# A nanobody against the acidic tail of a terminase small subunit

A lone tryptophan stands among the glutamates and aspartates at the C-terminal end of this terminase small subunit from Actinomycetaceae. Its indole ring offers a broad nonpolar surface in a strongly acidic stretch of chain.

Target sequence: MNIEPSGPSVVEAVTTGTSKDVLVAMRARLAYSFDDPNTPARDLAAITRRMTDLDDRIRSIELAEQEETDEADEDITDEEWEGV

Starting nanobody: QVQLQESGGGTVQPGGSLKLSCSAAPESGYIILLMGWFRQAPGQEREFVAGIRWISGRTYYADSVKGRFTISRDNAMNAVYLQMNSVKAEDTAVYYCAARVVTVSGGLPRKSVYWGQGTQVTVSS

Computed backbone of the complex, before any changes:
């Protein structure tokens, strides 16, 4: 089965998108490479590690975006700066 | 890790102007949520001066500096600036850059605050 990545290519994301869009495009491309039966088995572990790293990075950005939305109507407090 | 480097401190006359800069060097996977400036005069607690939310650019100021100080950012350079105008003797302090960040590792989110080493601002006649 020849599965195409959904959404823009990495080149399209670099050209017209955000840093998050680039990461999402990279993850999609790696996922299709992982499923490609021609991909050598020796590459599957490396692809998995890179996809996991990309997923973590994407989630970091999504959490930052959610924090901005959740805090849009609130003032910064000194407690936000004292860390965890 | 996130490394922060302040610059631009020095001596300035009352009523004068000075611009502080802070460049951020986050390691891969660290996302800046907000950056800001704090200051500490001898014998006093560190106090908030100004902050900026990284994605929206929304700015915040302590009452003592509103109208005189302006915080701004350059997303391409990962830098934040503090323009200090109409400075007063009370503005004399060490100014610290701070960044609140988030990272996800192994699916687990973590938030933390990083501080720069500080830069001295002295307002003197």
């Amino acid at each position: 089965m020849n599965i195409e990545p959904s959404g823009p290519s990495v080149v399209e994301a670099v050209t017209t998108g955000t840093s998050k869009d680039v990461l999402v495009a990279m993850r999609a491309r790696l996922a299709y490479s992982f499923d490609d039966p021609n991909t050598p088995a020796r590459d599957l572990a490396a692809i998995t590690r890179r996809m996991t790293d990309l997923d973590d990075r994407i989630r970091s950005i999504e959490l930052a975006e959610q924090e901005e939305t959740d805090e849009a109507d609130e003032d910064i407090t000194d407690e936000e700066w004292e860390g965890v | 890790q996130v490394q922060l480097q302040e610059s631009g401190g020095g001596t300035v006359q009352p009523g004068g102007s000075l611009k502080l800069s802070c460049s951020a060097a986050p390691e891969s996977g660290y996302i800046i949520l907000l950056m800001g400036w704090f200051r500490q005069a001898p014998g006093q607690e560190r106090e908030f001066v100004a902050g900026i939310r990284w994605i929206s650019g929304r700015t915040y100021y302590a009452d003592s500096v509103k109208g005189r100080f302006t915080i701004s950012r350059d997303n391409a350079m990962n830098a934040v600036y503090l323009q200090m105008n109409s400075v007063k003797a009370e503005d004399t302090a060490v100014y610290y850059c701070a960044a609140r960040v988030v990272t996800v590792s192994g699916g687990l989110p973590r938030k933390s605050v990083y501080w720069g080493q500080g830069t001295q601002v002295t307002v003197s006649s």

All structures and effects described here are predictions from a structural model, plausible but untested by experiment.

The site runs along a helix, from target D56 to E68, and continues through the tail to the tryptophan, W81. The nanobody's CDR3 loop meets the beginning of this stretch, CDR1 lies across the helix, and CDR2 holds target E68 and the residues beyond it. Binder L34, F38, A98 and V113 surround the indole. Each variant places substitutions in the parent, the best nanobody so far.

## 1. L34P/R58F/A99R

L34P/R58F/A99R is strongly disfavored by the calculation. In the parent, binder L34 rests against target I76 and W81, while R58 and A99 of the binder make only glancing contact. The variant cannot be placed reliably. Proline may remove nonpolar contact and distort the backbone, although its effect cannot be separated from the others.

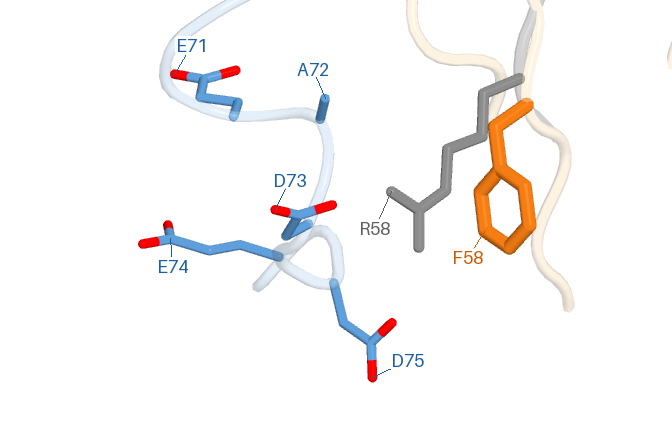
R58F near target E71 to D75, with the variant laid onto the parent's pose; the old side chain is gray, the new one orange and target residues blue. These views use one predicted model apiece and draw its polar contacts as dashes; the text follows the consensus of the predictions, so the two can differ.

## 2. S56R/Y60F/T103N

Predicted binding is reduced by S56R/Y60F/T103N. In the parent, the hydroxyl of binder S56 hydrogen-bonds to target E68, and that of binder Y60 to the backbone of target E74; binder T103 is peripheral. Losing those hydroxyls is a plausible cause, but the variant has no dependable pose to confirm it.

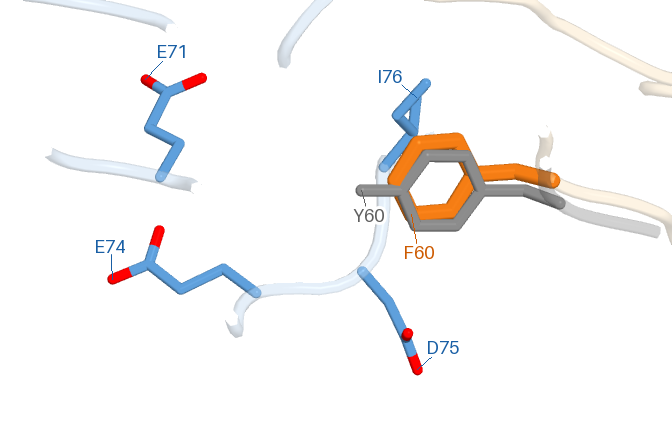
Y60F beside target E71, E74, D75 and I76.

## 3. R58S/T103R

R58S/T103R leaves predicted binding essentially unchanged, and the parent is kept. Serine gives up the light contact of binder R58 with target A72 to D75, and arginine at 103 only grazes target S60, as threonine does. Both positions appear to contribute little.

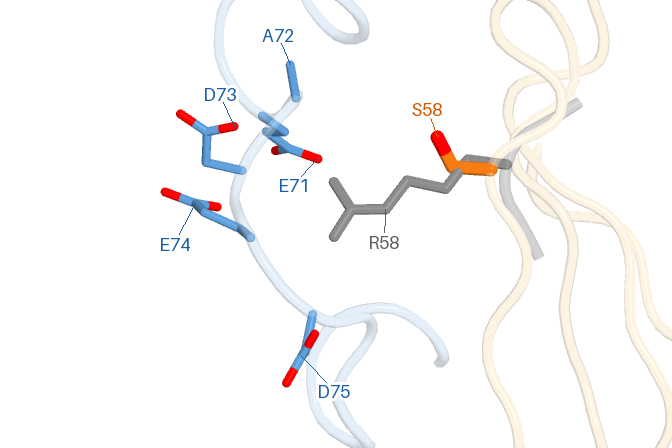
R58S beside target E71 to D75.

## 4. G107S/P109A

G107S/P109A is predicted to weaken binding. In the parent, the backbone of binder G107 hydrogen-bonds to target D56, and binder P109 lies against target L63. The variant's placement is uncertain. Glycine permits unusual backbone angles and proline restricts them, so replacing both may alter the shape that fits CDR3 to the helix.

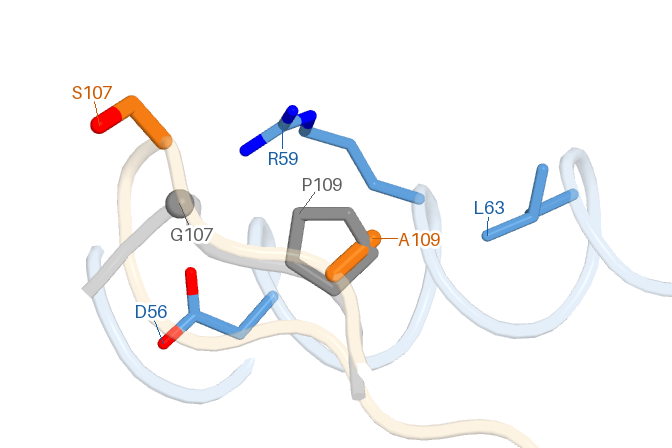
G107S/P109A with target D56, R59 and L63.

## 5. L33N/V104R/S105N

With L33N/V104R/S105N, predicted binding is greatly reduced. Two nonpolar side chains are removed: binder L33, which covers target A64 and E67, and binder V104, which sits among target D56, R59 and S60. Binder S105 hardly reaches the target. No convincing complex emerges, perhaps because these patches need close nonpolar packing despite the acidic surroundings.

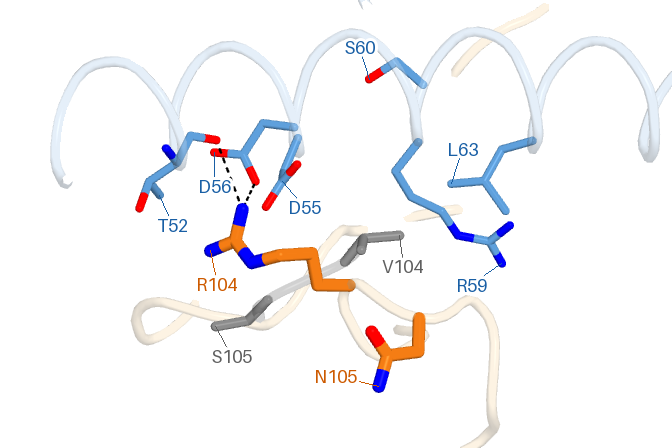
V104R/S105N near target D56, R59, S60 and L63.

## 6. S28L/L33Y/R100K

S28L/L33Y/R100K is favored by the calculation and becomes the parent. Binder K100 keeps arginine's hydrogen bond to the backbone of target E80, adds salt bridges to target E71 and E80, and lies against W81. Binder Y33 retains the contacts with target A64 and E67, while position 28 stays marginal.

Elsewhere, binder V113 gains target E82 and binder W115 reaches the indole, although some contacts lapse, including the salt bridge from binder R53 to target E80. Lysine, with its flexible hydrocarbon stem and charged tip, is the likeliest contributor, but it is not tested alone.

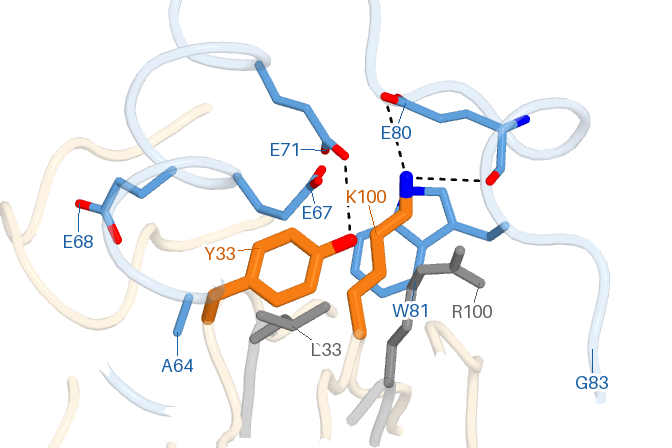
R100K and L33Y among target A64, E67, E71, E80 and W81.

## 7. G107P/P109I/V113L

The calculation strongly disfavors G107P/P109I/V113L. Proline has no amide hydrogen, so it could not donate a backbone hydrogen bond to target D56 as binder G107 can. Leucine may also fit poorly where binder V113 nestles against target W81, E82 and G83. With no reliable pose, both explanations remain inferences.

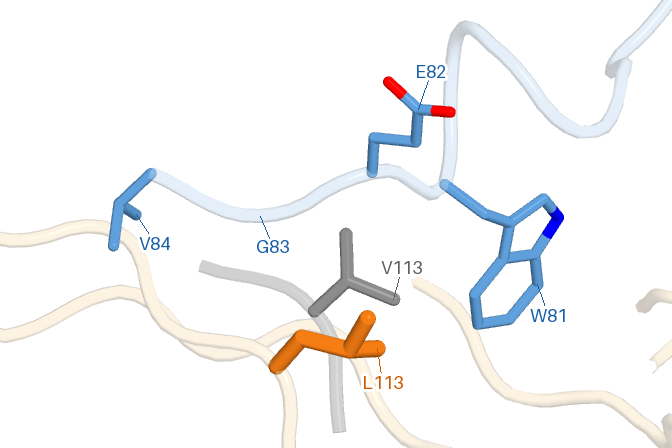
V113L beside target W81 to V84.

## 8. I31N/Y33L/K111Y

I31N/Y33L/K111Y reduces predicted binding. Binder N31 gains a hydrogen bond to target S60 but loses isoleucine's contact with target A64. Binder L33 no longer reaches target E67, and tyrosine at 111 forfeits lysine's salt bridge to that same glutamate. The new hydrogen bond seems too little to offset these losses along the helix.

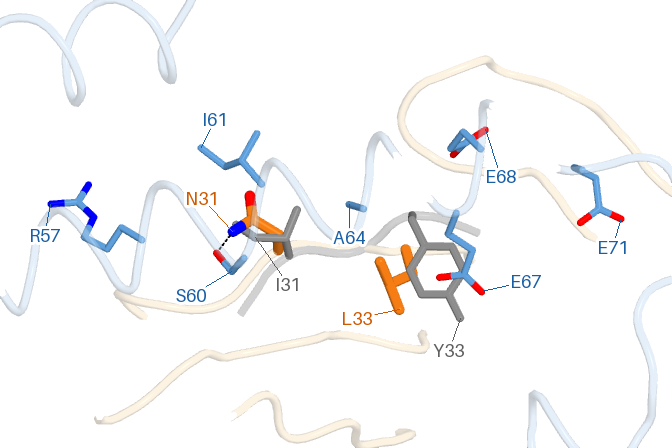
I31N/Y33L along target S60, I61, A64 and E67.

## 9. I31V/R53K/T103I

Predicted binding is improved by I31V/R53K/T103I, and all three substitutions are carried forward. Binder V31 preserves the packing against target S60, I61 and A64, and binder I103 remains peripheral. At 53, lysine trades arginine's salt bridge with target E71 for a hydrogen bond to the E68 backbone and contact with I76, while keeping the bond to the E71 backbone.

Binder Y33, L34 and F38 also gain contacts with target E68, E71 and E79, respectively. The smaller lysine may let the tail settle closer.

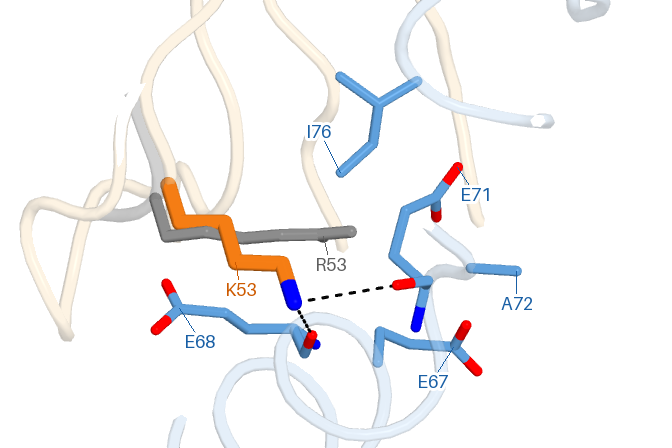
R53K with target E68, E71 and I76.

## 10. R58Y/P109V

R58Y/P109V is disfavored by the calculation. In this parent, binder R58 forms a salt bridge with target D73, whereas tyrosine finds no lasting partner. Binder V109 meets target L63 more fully than proline does, but binder K53 loses target I76 and binder V113 loses target G83. A local gain in packing may come at the expense of the wider fit.

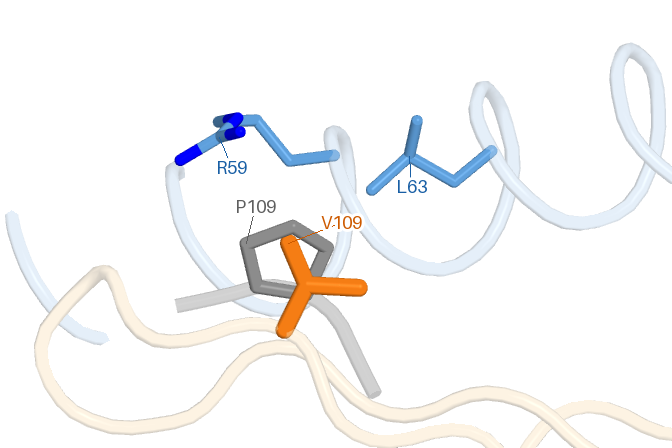
P109V near target R59 and L63.

## 11. W54L/S105I

W54L/S105I is predicted to strengthen binding and becomes the parent. Binder residue 54 hydrogen-bonds to target E68 through its backbone with either side chain, and isoleucine at 105 only brushes target D56, as serine does. The contacts do not explain the gain.

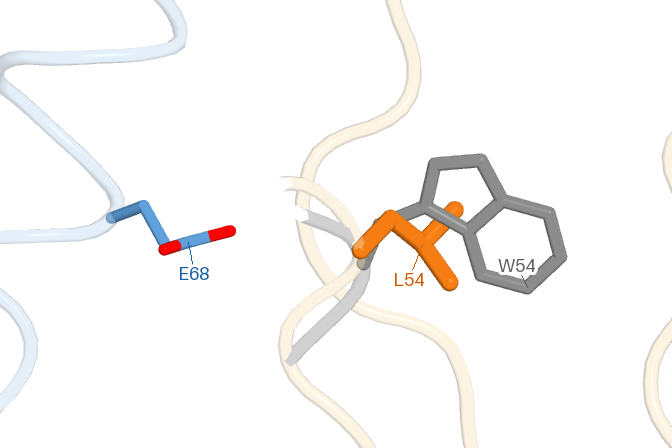
W54L beside target E68.

## 12. M35K/R58N

Predicted binding is about the same with M35K/R58N, so the parent stays. Binder residue 35 is at the fringe of target W81 as either methionine or lysine. Asparagine at 58 loses the salt bridge to target D73 at no evident cost. That bridge therefore seems dispensable, and its loss alone is unlikely to explain variant 10.

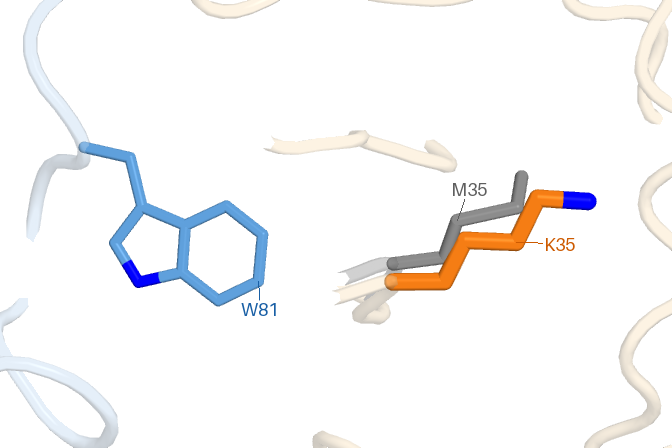
M35K near target W81.

## 13. Y33G/I55V/Y60P

Y33G/I55V/Y60P is predicted to weaken binding sharply. Glycine removes the binder ring that covers target A64, E67 and E68, and valine shortens a side chain lying against target A64, E65 and E68. Proline replaces the tyrosine that hydrogen-bonds to target D73 and touches I76. The model finds no settled pose, plausibly because helix and tail lose support together.

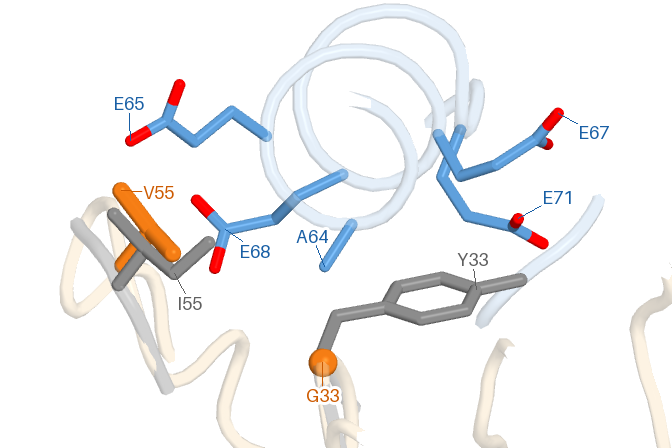
I55V and Y33G near target A64, E65, E67 and E68, with the variant laid onto the parent's pose.

## 14. L54W/K100Y

The calculation disfavors L54W/K100Y. Binder Y100 touches target W81 and hydrogen-bonds to the backbone of W81 and E82, but lacks lysine's salt bridge to target E71. The contacts that binder Y33, L34 and F38 gained in variant 9 also disappear. Lost charge may matter, though restoring W54, which keeps its backbone bond to target E68, also undoes part of a favored pair.

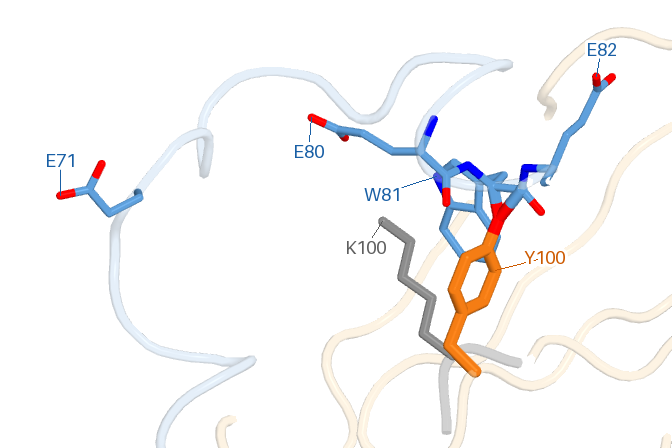
K100Y among target E71, E80, W81 and E82.

## 15. G36L/Y60K/A99N

Predicted binding is reduced with G36L/Y60K/A99N. Binder L36 and K60 both reach target W81, while binder N99 makes no persistent contact. The hold of binder Y60 on target D73 and I76 is gone, as are contacts from binder L34, F38 and F48 to target E71, E79 and T77. Extra packing around the indole apparently cannot compensate for the looser tail.

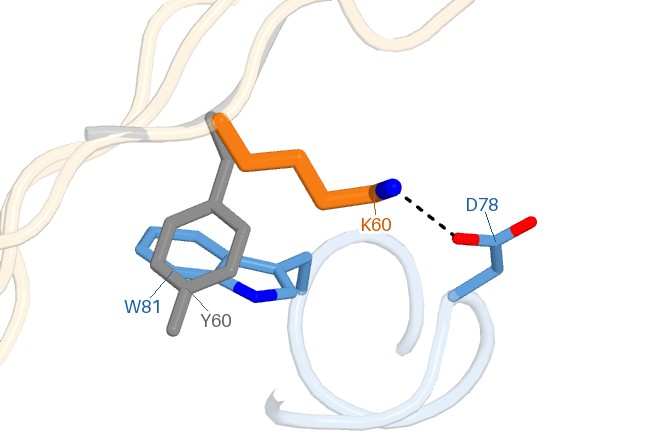
Y60K near target D78 and W81, with the parent laid onto the variant's pose.

## 16. Y33R/K53R

Y33R/K53R greatly reduces predicted binding. Binder R33 forms salt bridges with target E67 and E71, and binder R53 also pairs with E71. However, position 33 loses its packing against target E68, position 53 loses the E68 backbone bond and I76, and binder L34, F38 and F48 shed contacts with the tail. Two arginines converging on one glutamate may crowd each other and displace the tail.

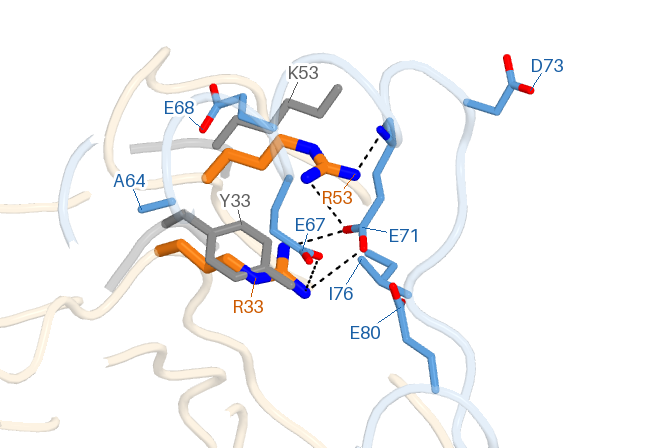
Y33R/K53R among target E67, E68, E71 and I76.

## What the target asks of a binder

The best design is variant 11, which carries S28L/I31V/L33Y/R53K/W54L/R100K/T103I/S105I. Its predicted binding is far better than that of the starting nanobody, and its interface is modelled with moderate confidence.

Final sequence: QVQLQESGGGTVQPGGSLKLSCSAAPELGYVIYLMGWFRQAPGQEREFVAGIKLISGRTYYADSVKGRFTISRDNAMNAVYLQMNSVKAEDTAVYYCAAKVVIVIGGLPRKSVYWGQGTQVTVSS

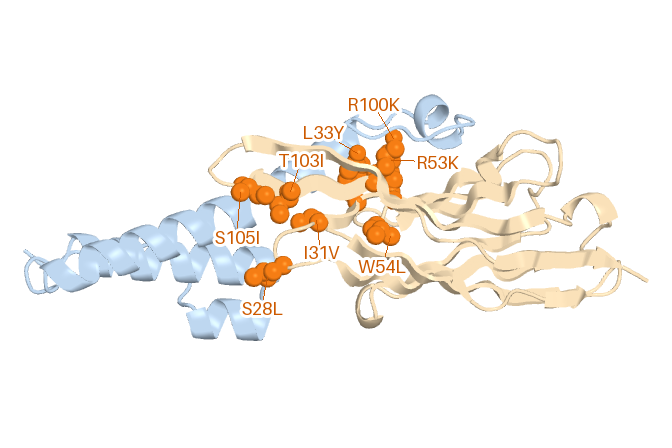
The final complex, with the target pale blue, the binder pale orange and side chains that differ from the start as orange spheres.

Because every variant combines substitutions, preferences at single positions are inferred. Along the target helix, the predictions favor nonpolar or aromatic side chains at binder V31, Y33, I55 and V104. They also favor keeping binder K111 paired with target E67, and the small hydroxyl side chain of binder S56 beside target E68.

In the tail, target W81 is enclosed by binder L34, F38, F48, A98, V113 and W115. The favored designs support this largely hydrophobic pocket with lysine at 53 for the target backbone, lysine at 100 for target E71 and W81, and tyrosine at 60 for target D73 and I76. Binder positions 58 and 103 appear more tolerant.

The predictions argue against replacing binder G107 or P109, introducing proline at contact positions, and exchanging the nonpolar side chains on the helix for polar or charged ones. Although the site is acidic, they favor added salt bridges only where the surrounding packing largely survives.